User: The target is an acyl-CoA thioesterase from Azovibrio restrictus: MPKEENMFGDIFGGWVMAHVDLAGGVEAMRYSRGRVATVAVNAFQFHQPVSSGDVVSFYARVLSVGRTSMTIAVEVYAERHPQNPVTVKVTEATLTYVAMGPDGNKRDVPRENA
The starting design is a 74-residue minibinder: MERDKPVMLARPPDEEGRVSPDNAVAYFDEDLSDEENFEESLEIVRELYPDLSEEEVRRMVREGFRRLRERGYR

Predicted structure:
Amino acid sequence: MPKEENMFGDIFGGWVMAHVDLAGGVEAMRYSRGRVATVAVNAFQFHQPVSSGDVVSFYARVLSVGRTSMTIAVEVYAERHPQNPVTVKVTEATLTYVAMGPDGNKRDVPRENA
Amino acid sequence: MERDKPVMLARPPDEEGRVSPDNAVAYFDEDLSDEENFEESLEIVRELYPDLSEEEVRRMVREGFRRLRERGYR
């Protein structure tokens, strides 16, 4: 699956998108205690590109929970110049995941916080 | 969004897509043990970089946790 829509100047845009989805997905898996599937990218805003050598941090939190779905906010920051670090905001996104059962059908998100 | 700690740290590969221990990845969850977080990070690296040997995977994850400790996260 190509995600290098900018192969010359920003091959890392696809890398960021893949890692945003991974970060949101692991948060959703933790919250729902099981497998999830991505069903939507509700919003995705790029602010700054990443560069080789950056340390990129991914932050995720649950915004809302439906019966089988979870909306996750992801924010991404890059730290540059390790000797004199500068942190920049790379992206922010909102993604929707659904909880999946072992049979491949949707399952309810556990209701312990509902 | 208020940030306390990231759920994941990673470094992008070089421009040719080559990976090294410096492309370290560490997933961590405050509610998991260090061993559990290490194992989850291994699974993440295996998925991201399926061509790496197990030794390379483990080295990359160890580097990821070293970077977390240097930054004071864990």
Where do they meet?

Advisor: The binder's first strand pairs with the target strand carrying V56 and F58, and the following loop lies against target F12 and W15. Other binder side chains reach the target helix running from H19 to R30. All structures and binding effects here are predictions from computer models, not measurements.

User: With the starting design as the template, what does L to A at position 48 do?

Advisor: L48, in the binder's first helix, rests against target H19 and L22. The variant ranks lower and has no reliable pose. Alanine is probably too short to cover that patch.

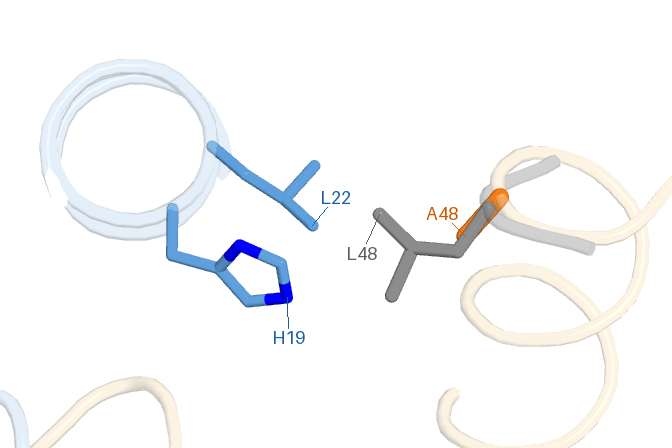
L to A at position 48, overlaid on the template's pose near target H19 and L22, with the old side chain gray, the new one orange and target residues blue. Each close-up shows one of several predicted models, with close polar atoms joined by dashes; the description keeps to bonds found in a majority of the models.

User: What about D to F at position 14 with Y to K at position 27?

Advisor: Loop residue D14 grazes target F12 and S52, while Y27, on the second strand, leans on target V26. Predicted affinity falls. The model cannot place this variant with confidence, and either mutation could be responsible.

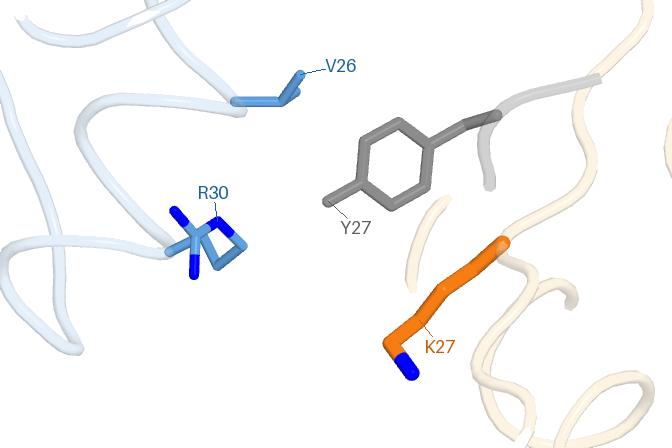
Y to K at position 27, overlaid on the template's pose near target V26 and R30.

User: And E to R at position 47?

Advisor: E47, in the first helix, only brushes target L22. The ranking is essentially unchanged, and the template stays. Arginine finds no lasting contact, though binder Y49 gains a hydrogen bond to target W15. This peripheral position seems to tolerate a charge reversal.

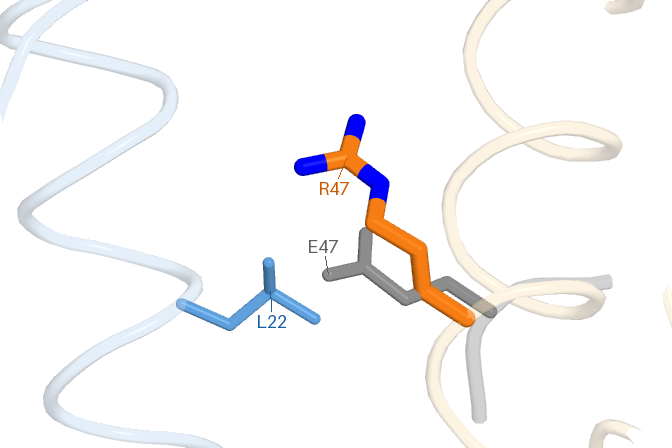
E to R at position 47, beside target L22.

User: How does A to V at position 10 fare with D to E at position 31?

Advisor: A10 touches target W15 and shares a backbone hydrogen bond with target V56. Loop residue D31 forms a salt bridge with target R30. The pair comes out behind in the prediction, with an uncertain pose. Valine may crowd the strand pairing, but the longer acid could also matter.

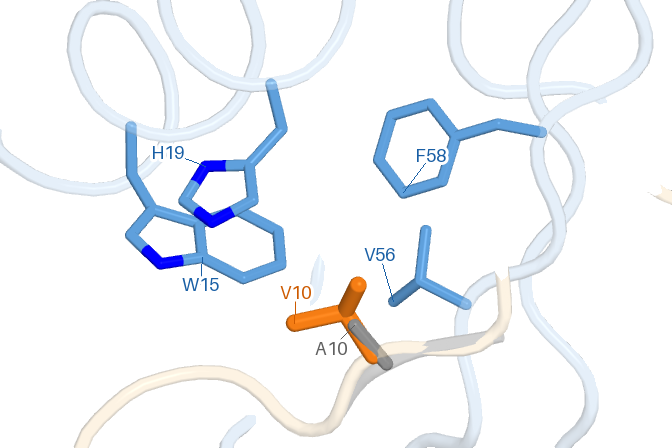
A to V at position 10, among target W15, H19, V56 and F58.

User: What happens with Y to F at position 27 and I to V at position 44?

Advisor: Y27 contacts target V26, and I44, in the first helix, contacts target L22 and V26. Predicted affinity holds about level, so neither mutation is kept. F27 still meets V26, while V44 reaches only L22. The tyrosine hydroxyl and the extra methyl group appear dispensable in this template.

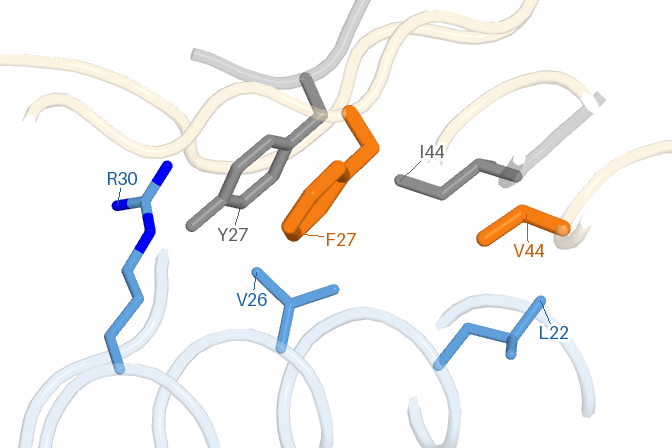
Y to F at position 27 and I to V at position 44, near target L22, V26 and R30.

User: And M to W at position 1 with L to S at position 9?

Advisor: M1 lies against target R61, A73 and E75, also hydrogen bonding to E75 through backbone. L9, on the pairing strand, touches target S57. These mutations are expected to reduce affinity, and no dependable pose emerges. Serine may weaken the strand, or tryptophan may fit poorly at the terminus.

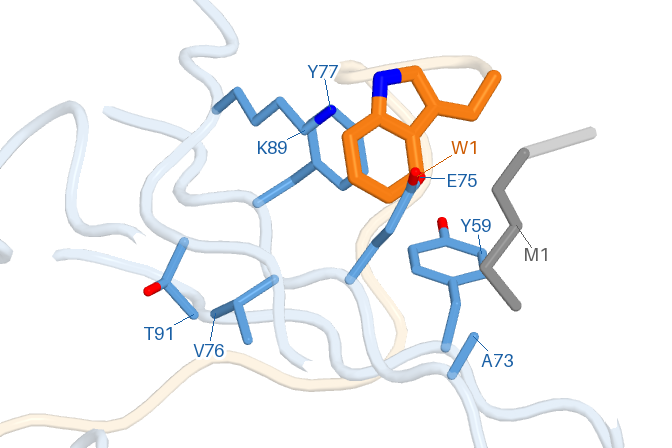
M to W at position 1, overlaid on the template's pose near target Y59, E75 and Y77.

User: What about P to G at position 6 and D to N at position 29?

Advisor: P6, on the first strand, sits against target Y59, and loop residue D29 forms a salt bridge with target R30. This variant ranks far higher and becomes the template. G6 makes backbone hydrogen bonds with target A60 and E27, and binder N29 and Y27 both hydrogen bond to E27. Binder V7 shifts from target A60 to Y59 and loses its backbone bond with target F58. Glycine offers the backbone NH that proline lacks, and asparagine removes a negative charge near E27. Both plausibly help, but their shares are unknown.

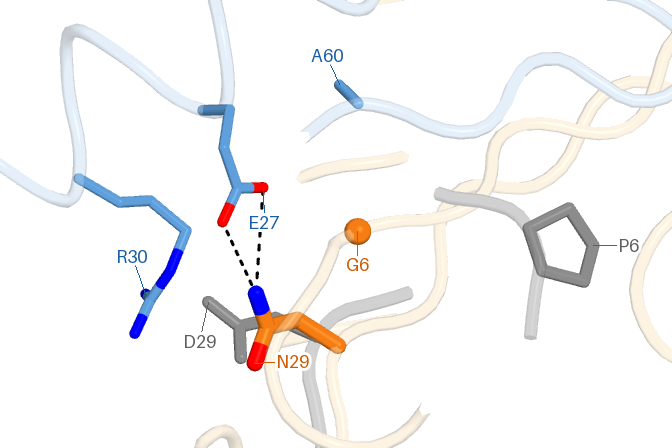
P to G at position 6 and D to N at position 29, with the old binder overlaid on the new pose near target E27, R30 and A60.

User: What does L to G at position 9 do alongside E to Y at position 47?

Advisor: L9 now rests on target V55, and E47 skims target L22. Predicted affinity falls sharply, and the pose is unreliable. Since position 47 tolerates arginine, I suspect the glycine, which removes a nonpolar contact and loosens the strand, though tyrosine is not cleared.

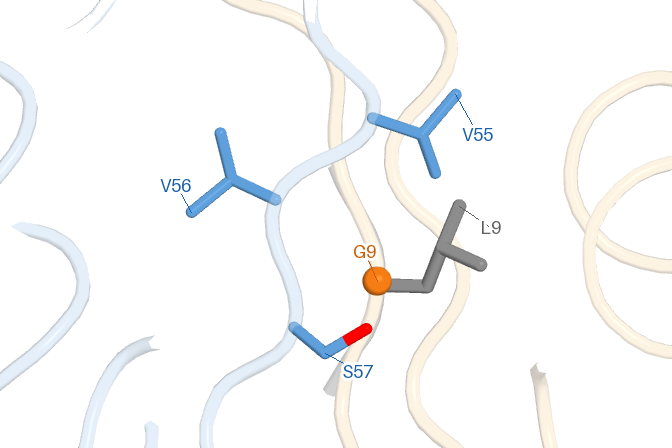
L to G at position 9, beside target V55, V56 and S57.

User: And N to V at position 29 with R to Q at position 71?

Advisor: N29 hydrogen bonds to target E27. R71, in the second helix, touches target V55, hydrogen bonds to target S57 and forms a salt bridge with target E79. The variant comes out far behind in the prediction, without a trustworthy pose. Valine's side chain cannot hydrogen bond and glutamine has no charge, so either loss may count.

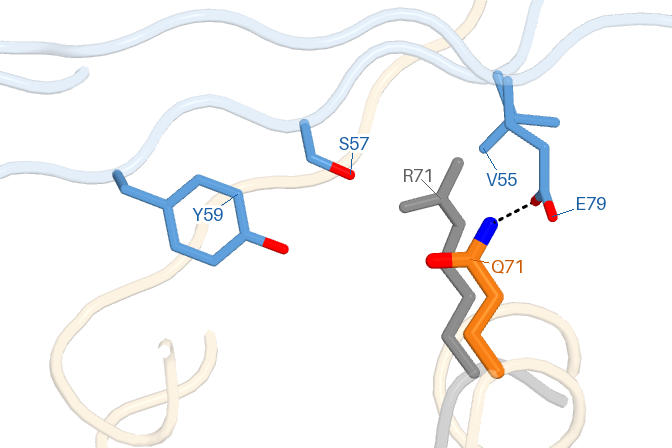
R to Q at position 71, near target V55, S57, Y59 and E79.

User: How about P to W at position 13?

Advisor: P13, in the loop after the first strand, nestles against target F12 and W15. The mutation is expected to reduce affinity greatly. Tryptophan keeps only the W15 contact. Binder P12 gains contact with target V56, while binder Y73 loses a hydrogen bond to target Y59. A compact, rigid proline probably fits the two aromatic rings better.

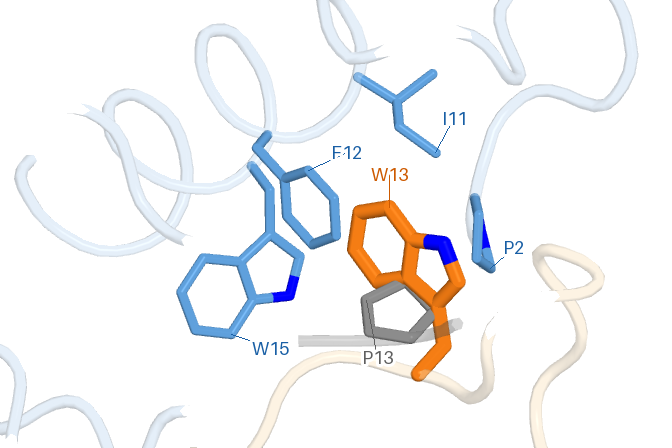
P to W at position 13, near target F12 and W15.

User: And M to L at position 8?

Advisor: M8 points from the first strand toward target H19, L22, A23 and F58, and pairs with the F58 backbone. Predicted affinity rises, and L8 joins the template. Leucine keeps the backbone bond and all those contacts except L22. The contacts don't explain the gain, though leucine's lower flexibility may suit this largely nonpolar pocket.

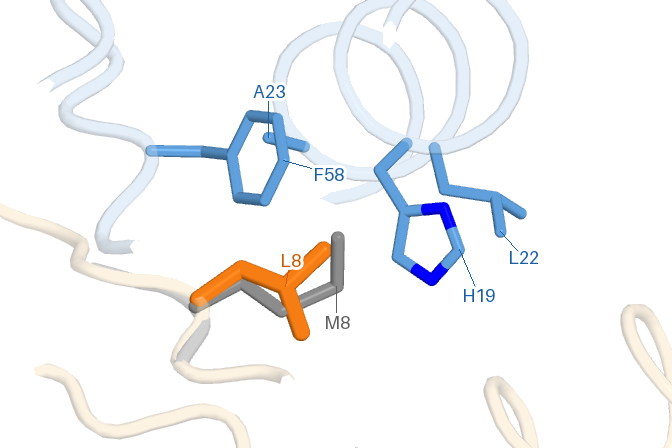
M to L at position 8, among target H19, L22, A23 and F58.

User: What does R to F at position 11 do?

Advisor: R11, just past the first strand, lies against target V55. The variant ranks much lower. Phenylalanine still touches V55, and binder P12 adds target V56, so the contacts leave the drop unexplained. Arginine's charge may matter near target D54.

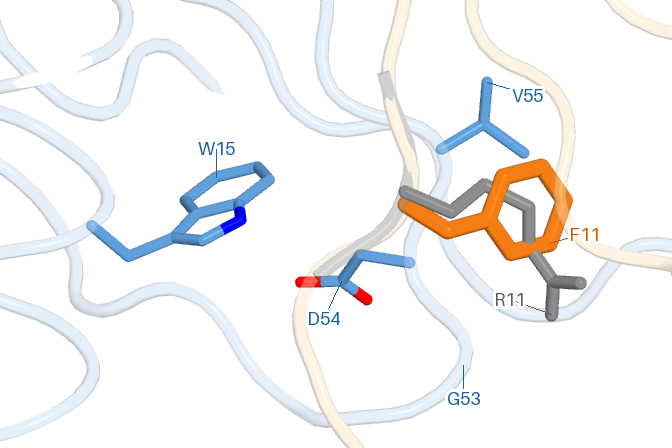
R to F at position 11, near target W15, G53, D54 and V55.

User: What about P to L at position 12 with P to I at position 13?

Advisor: Both prolines contact target F12 and W15, and P12 also reaches target V50 and D54. Predicted affinity falls steeply. L12 merely grazes target G53, D54 and V55, I13 makes backbone hydrogen bonds with G53 and D54, and binder R67 meets V55. The loop seems to leave the aromatic patch, and its new bonds apparently do not compensate.

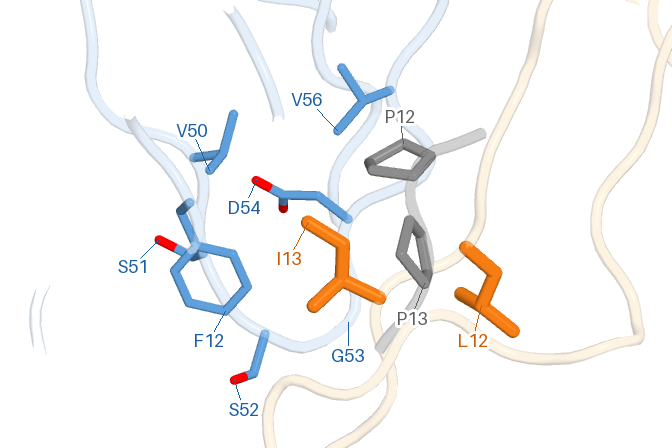
P to L at position 12 and P to I at position 13, with the old binder overlaid on the new pose near target F12, V50, G53 and D54.

User: And E to V at position 15 with Y to F at position 49?

Advisor: Both are loop residues with faint contacts, E15 to target F8 and S52, and Y49 to target W15. In the prediction this variant comes out far behind, and its placement is uncertain. Such light contacts don't account for that, although the lost polar groups might support the binder's own shape.

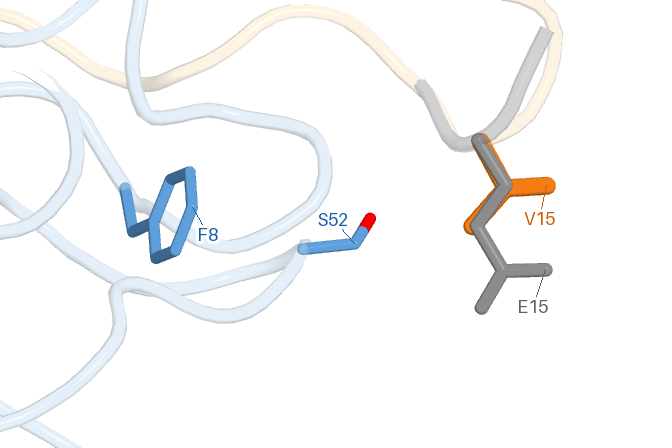
E to V at position 15, near target F8 and S52.

User: How do L to F at position 9 and L to M at position 48 fare?

Advisor: L9 touches target V55, and L48 covers target H19 and L22. Together the mutations rank far lower. F9 contacts target S57 instead of V55, while M48 keeps both partners and adds target A18. Leucine's shape may fit better at either position, and the extra contact is evidently not enough.

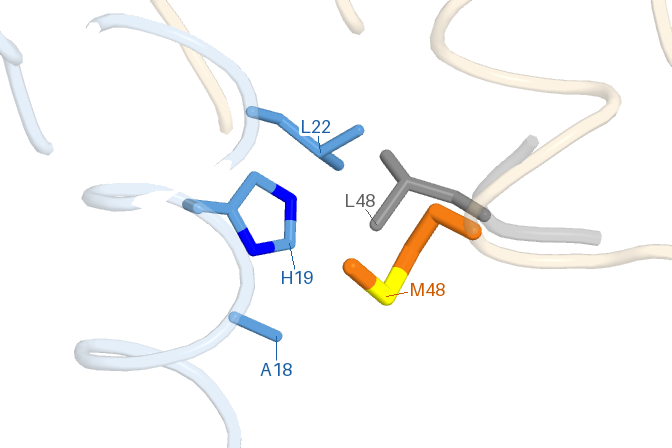
L to M at position 48, beside target A18, H19 and L22.

User: What about K to E at position 5 and E to I at position 40?

Advisor: K5, just before the first strand, brushes target E27 and A60. E40, in the first helix, brushes target V26. The pair is expected to enhance affinity, and both enter the template. E5 now lies against target R61, while I40 still touches V26 only lightly. An acid should suit R61 and a nonpolar side chain V26, but neither effect is isolated.

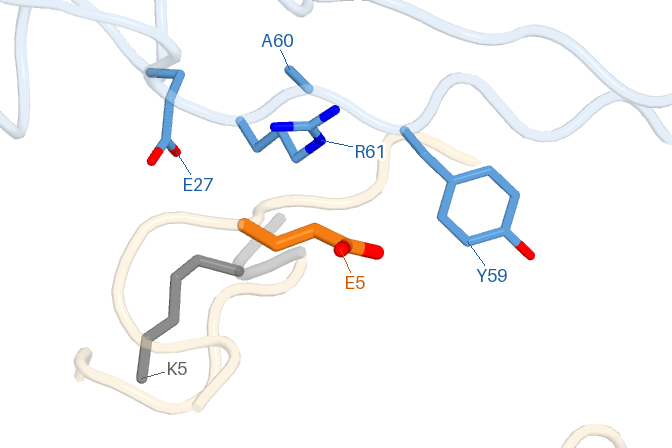
K to E at position 5, near target E27, Y59, A60 and R61.

User: And G to D at position 6 with L to E at position 8?

Advisor: G6 pairs with the backbone of target A60. In this template, L8 contacts target H19, L22, A23 and F58 and pairs with the F58 backbone. Predicted affinity falls heavily, with no credible pose. Burying a glutamate in that pocket is probably costly, and aspartate may repel target E27.

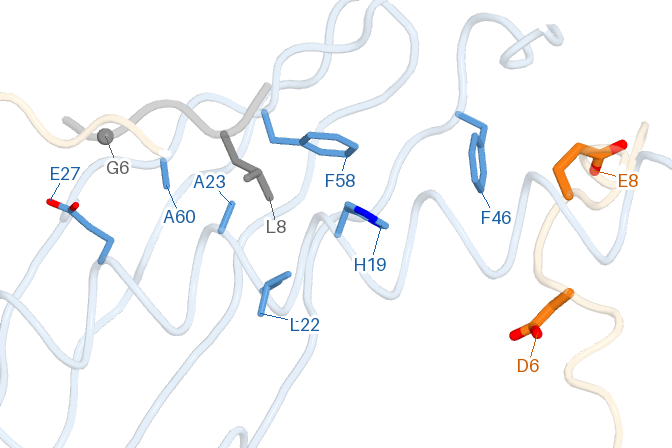
G to D at position 6 and L to E at position 8, overlaid on the template's pose near target H19, A23, E27, F58 and A60.

User: What happens with E to R at position 2 and Y to N at position 27?

Advisor: E2, near the terminus, has no stable target contact. Y27 touches target V26 and hydrogen bonds to target E27. The variant comes out ahead in the prediction and becomes the template. R2 lies against target Y59 and forms a salt bridge with target E75, while N27 only grazes V26. Salt bridges also appear from binder E5 to target R61 and binder D31 to target R30, as binder D4 loses its bridge to R30. Better charge matching is a likely reason, though the two mutations cannot be separated.

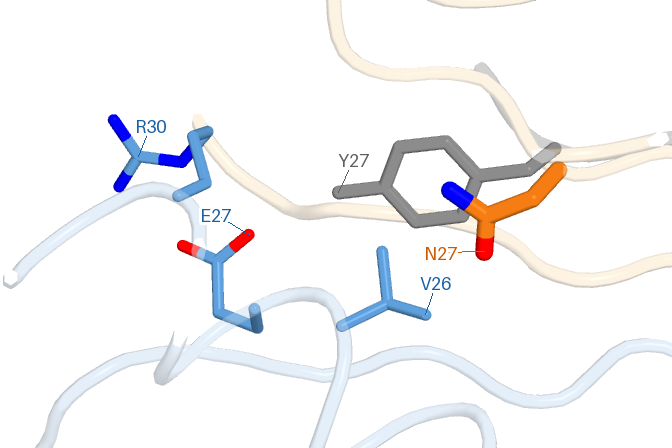
Y to N at position 27, near target V26, E27 and R30.

User: And L to I at position 8 with R to Y at position 71?

Advisor: L8 contacts target H19, A23 and F58, and R71 forms a salt bridge with target E79. This variant ranks far lower. I8 keeps the backbone bond to F58 but trades H19 for target L22, and Y71 touches target V55 without the bridge. Binder Y73 gains a hydrogen bond to target Y59, but binder R2 loses target Y59 and E75, and binder E5 loses its bridge to target R61. The weaker charge pairing may explain the drop, though either mutation could cause it.

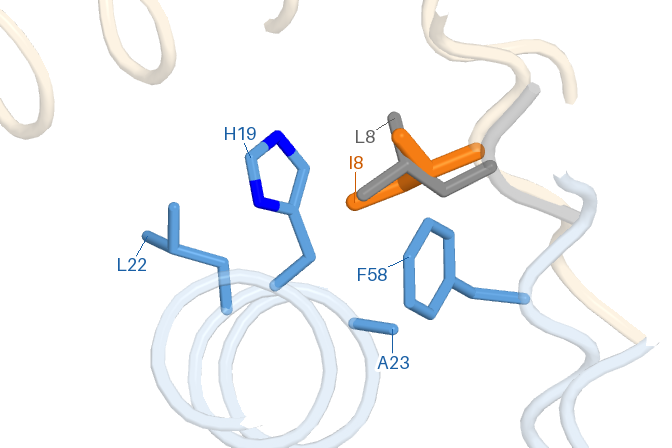
L to I at position 8, among target H19, L22, A23 and F58.

User: Which design is best overall?

Advisor: The template carrying R2, E5, G6, L8, N27, N29 and I40 ranks far higher than the start and has a confidently predicted interface: MRRDEGVLLARPPDEEGRVSPDNAVANFNEDLSDEENFEISLEIVRELYPDLSEEEVRRMVREGFRRLRERGYR

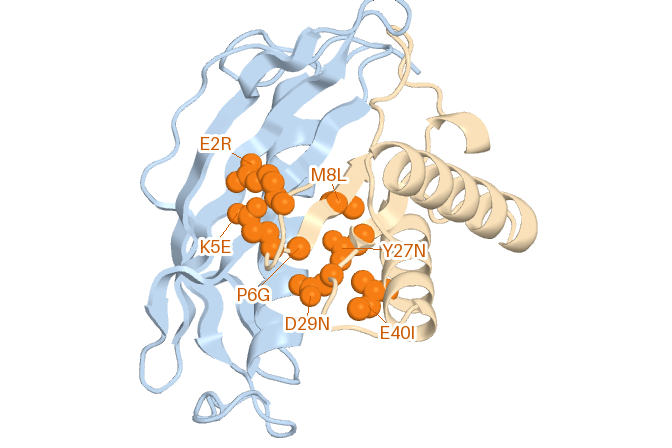
The final complex, with the target pale blue, the binder pale orange and side chains that differ from the start as orange spheres.

User: What does this target want from a binder?

Advisor: The predictions favor a strand whose positions 6, 8 and 10 pair with the backbone of target A60, F58 and V56. They favor glycine at 6, leucine at 8 against target H19, A23 and F58, leucine at 9 on target V55, and a small alanine at 10. Prolines at 12 and 13 suit target F12 and W15, and leucine at 48 suits target H19 and L22.

Around that core, they favor matched polar groups: binder R2 with target E75, binder E5 with target R61, binder N29 with target E27, binder D31 with target R30, and binder R71 with target E79.

The clearest things to avoid are alanine at 48, phenylalanine at 11 and tryptophan at 13, each unfavorable on its own. A charge at 8, or the loss of L9 or R71, also looks risky, though that evidence comes only from paired mutations.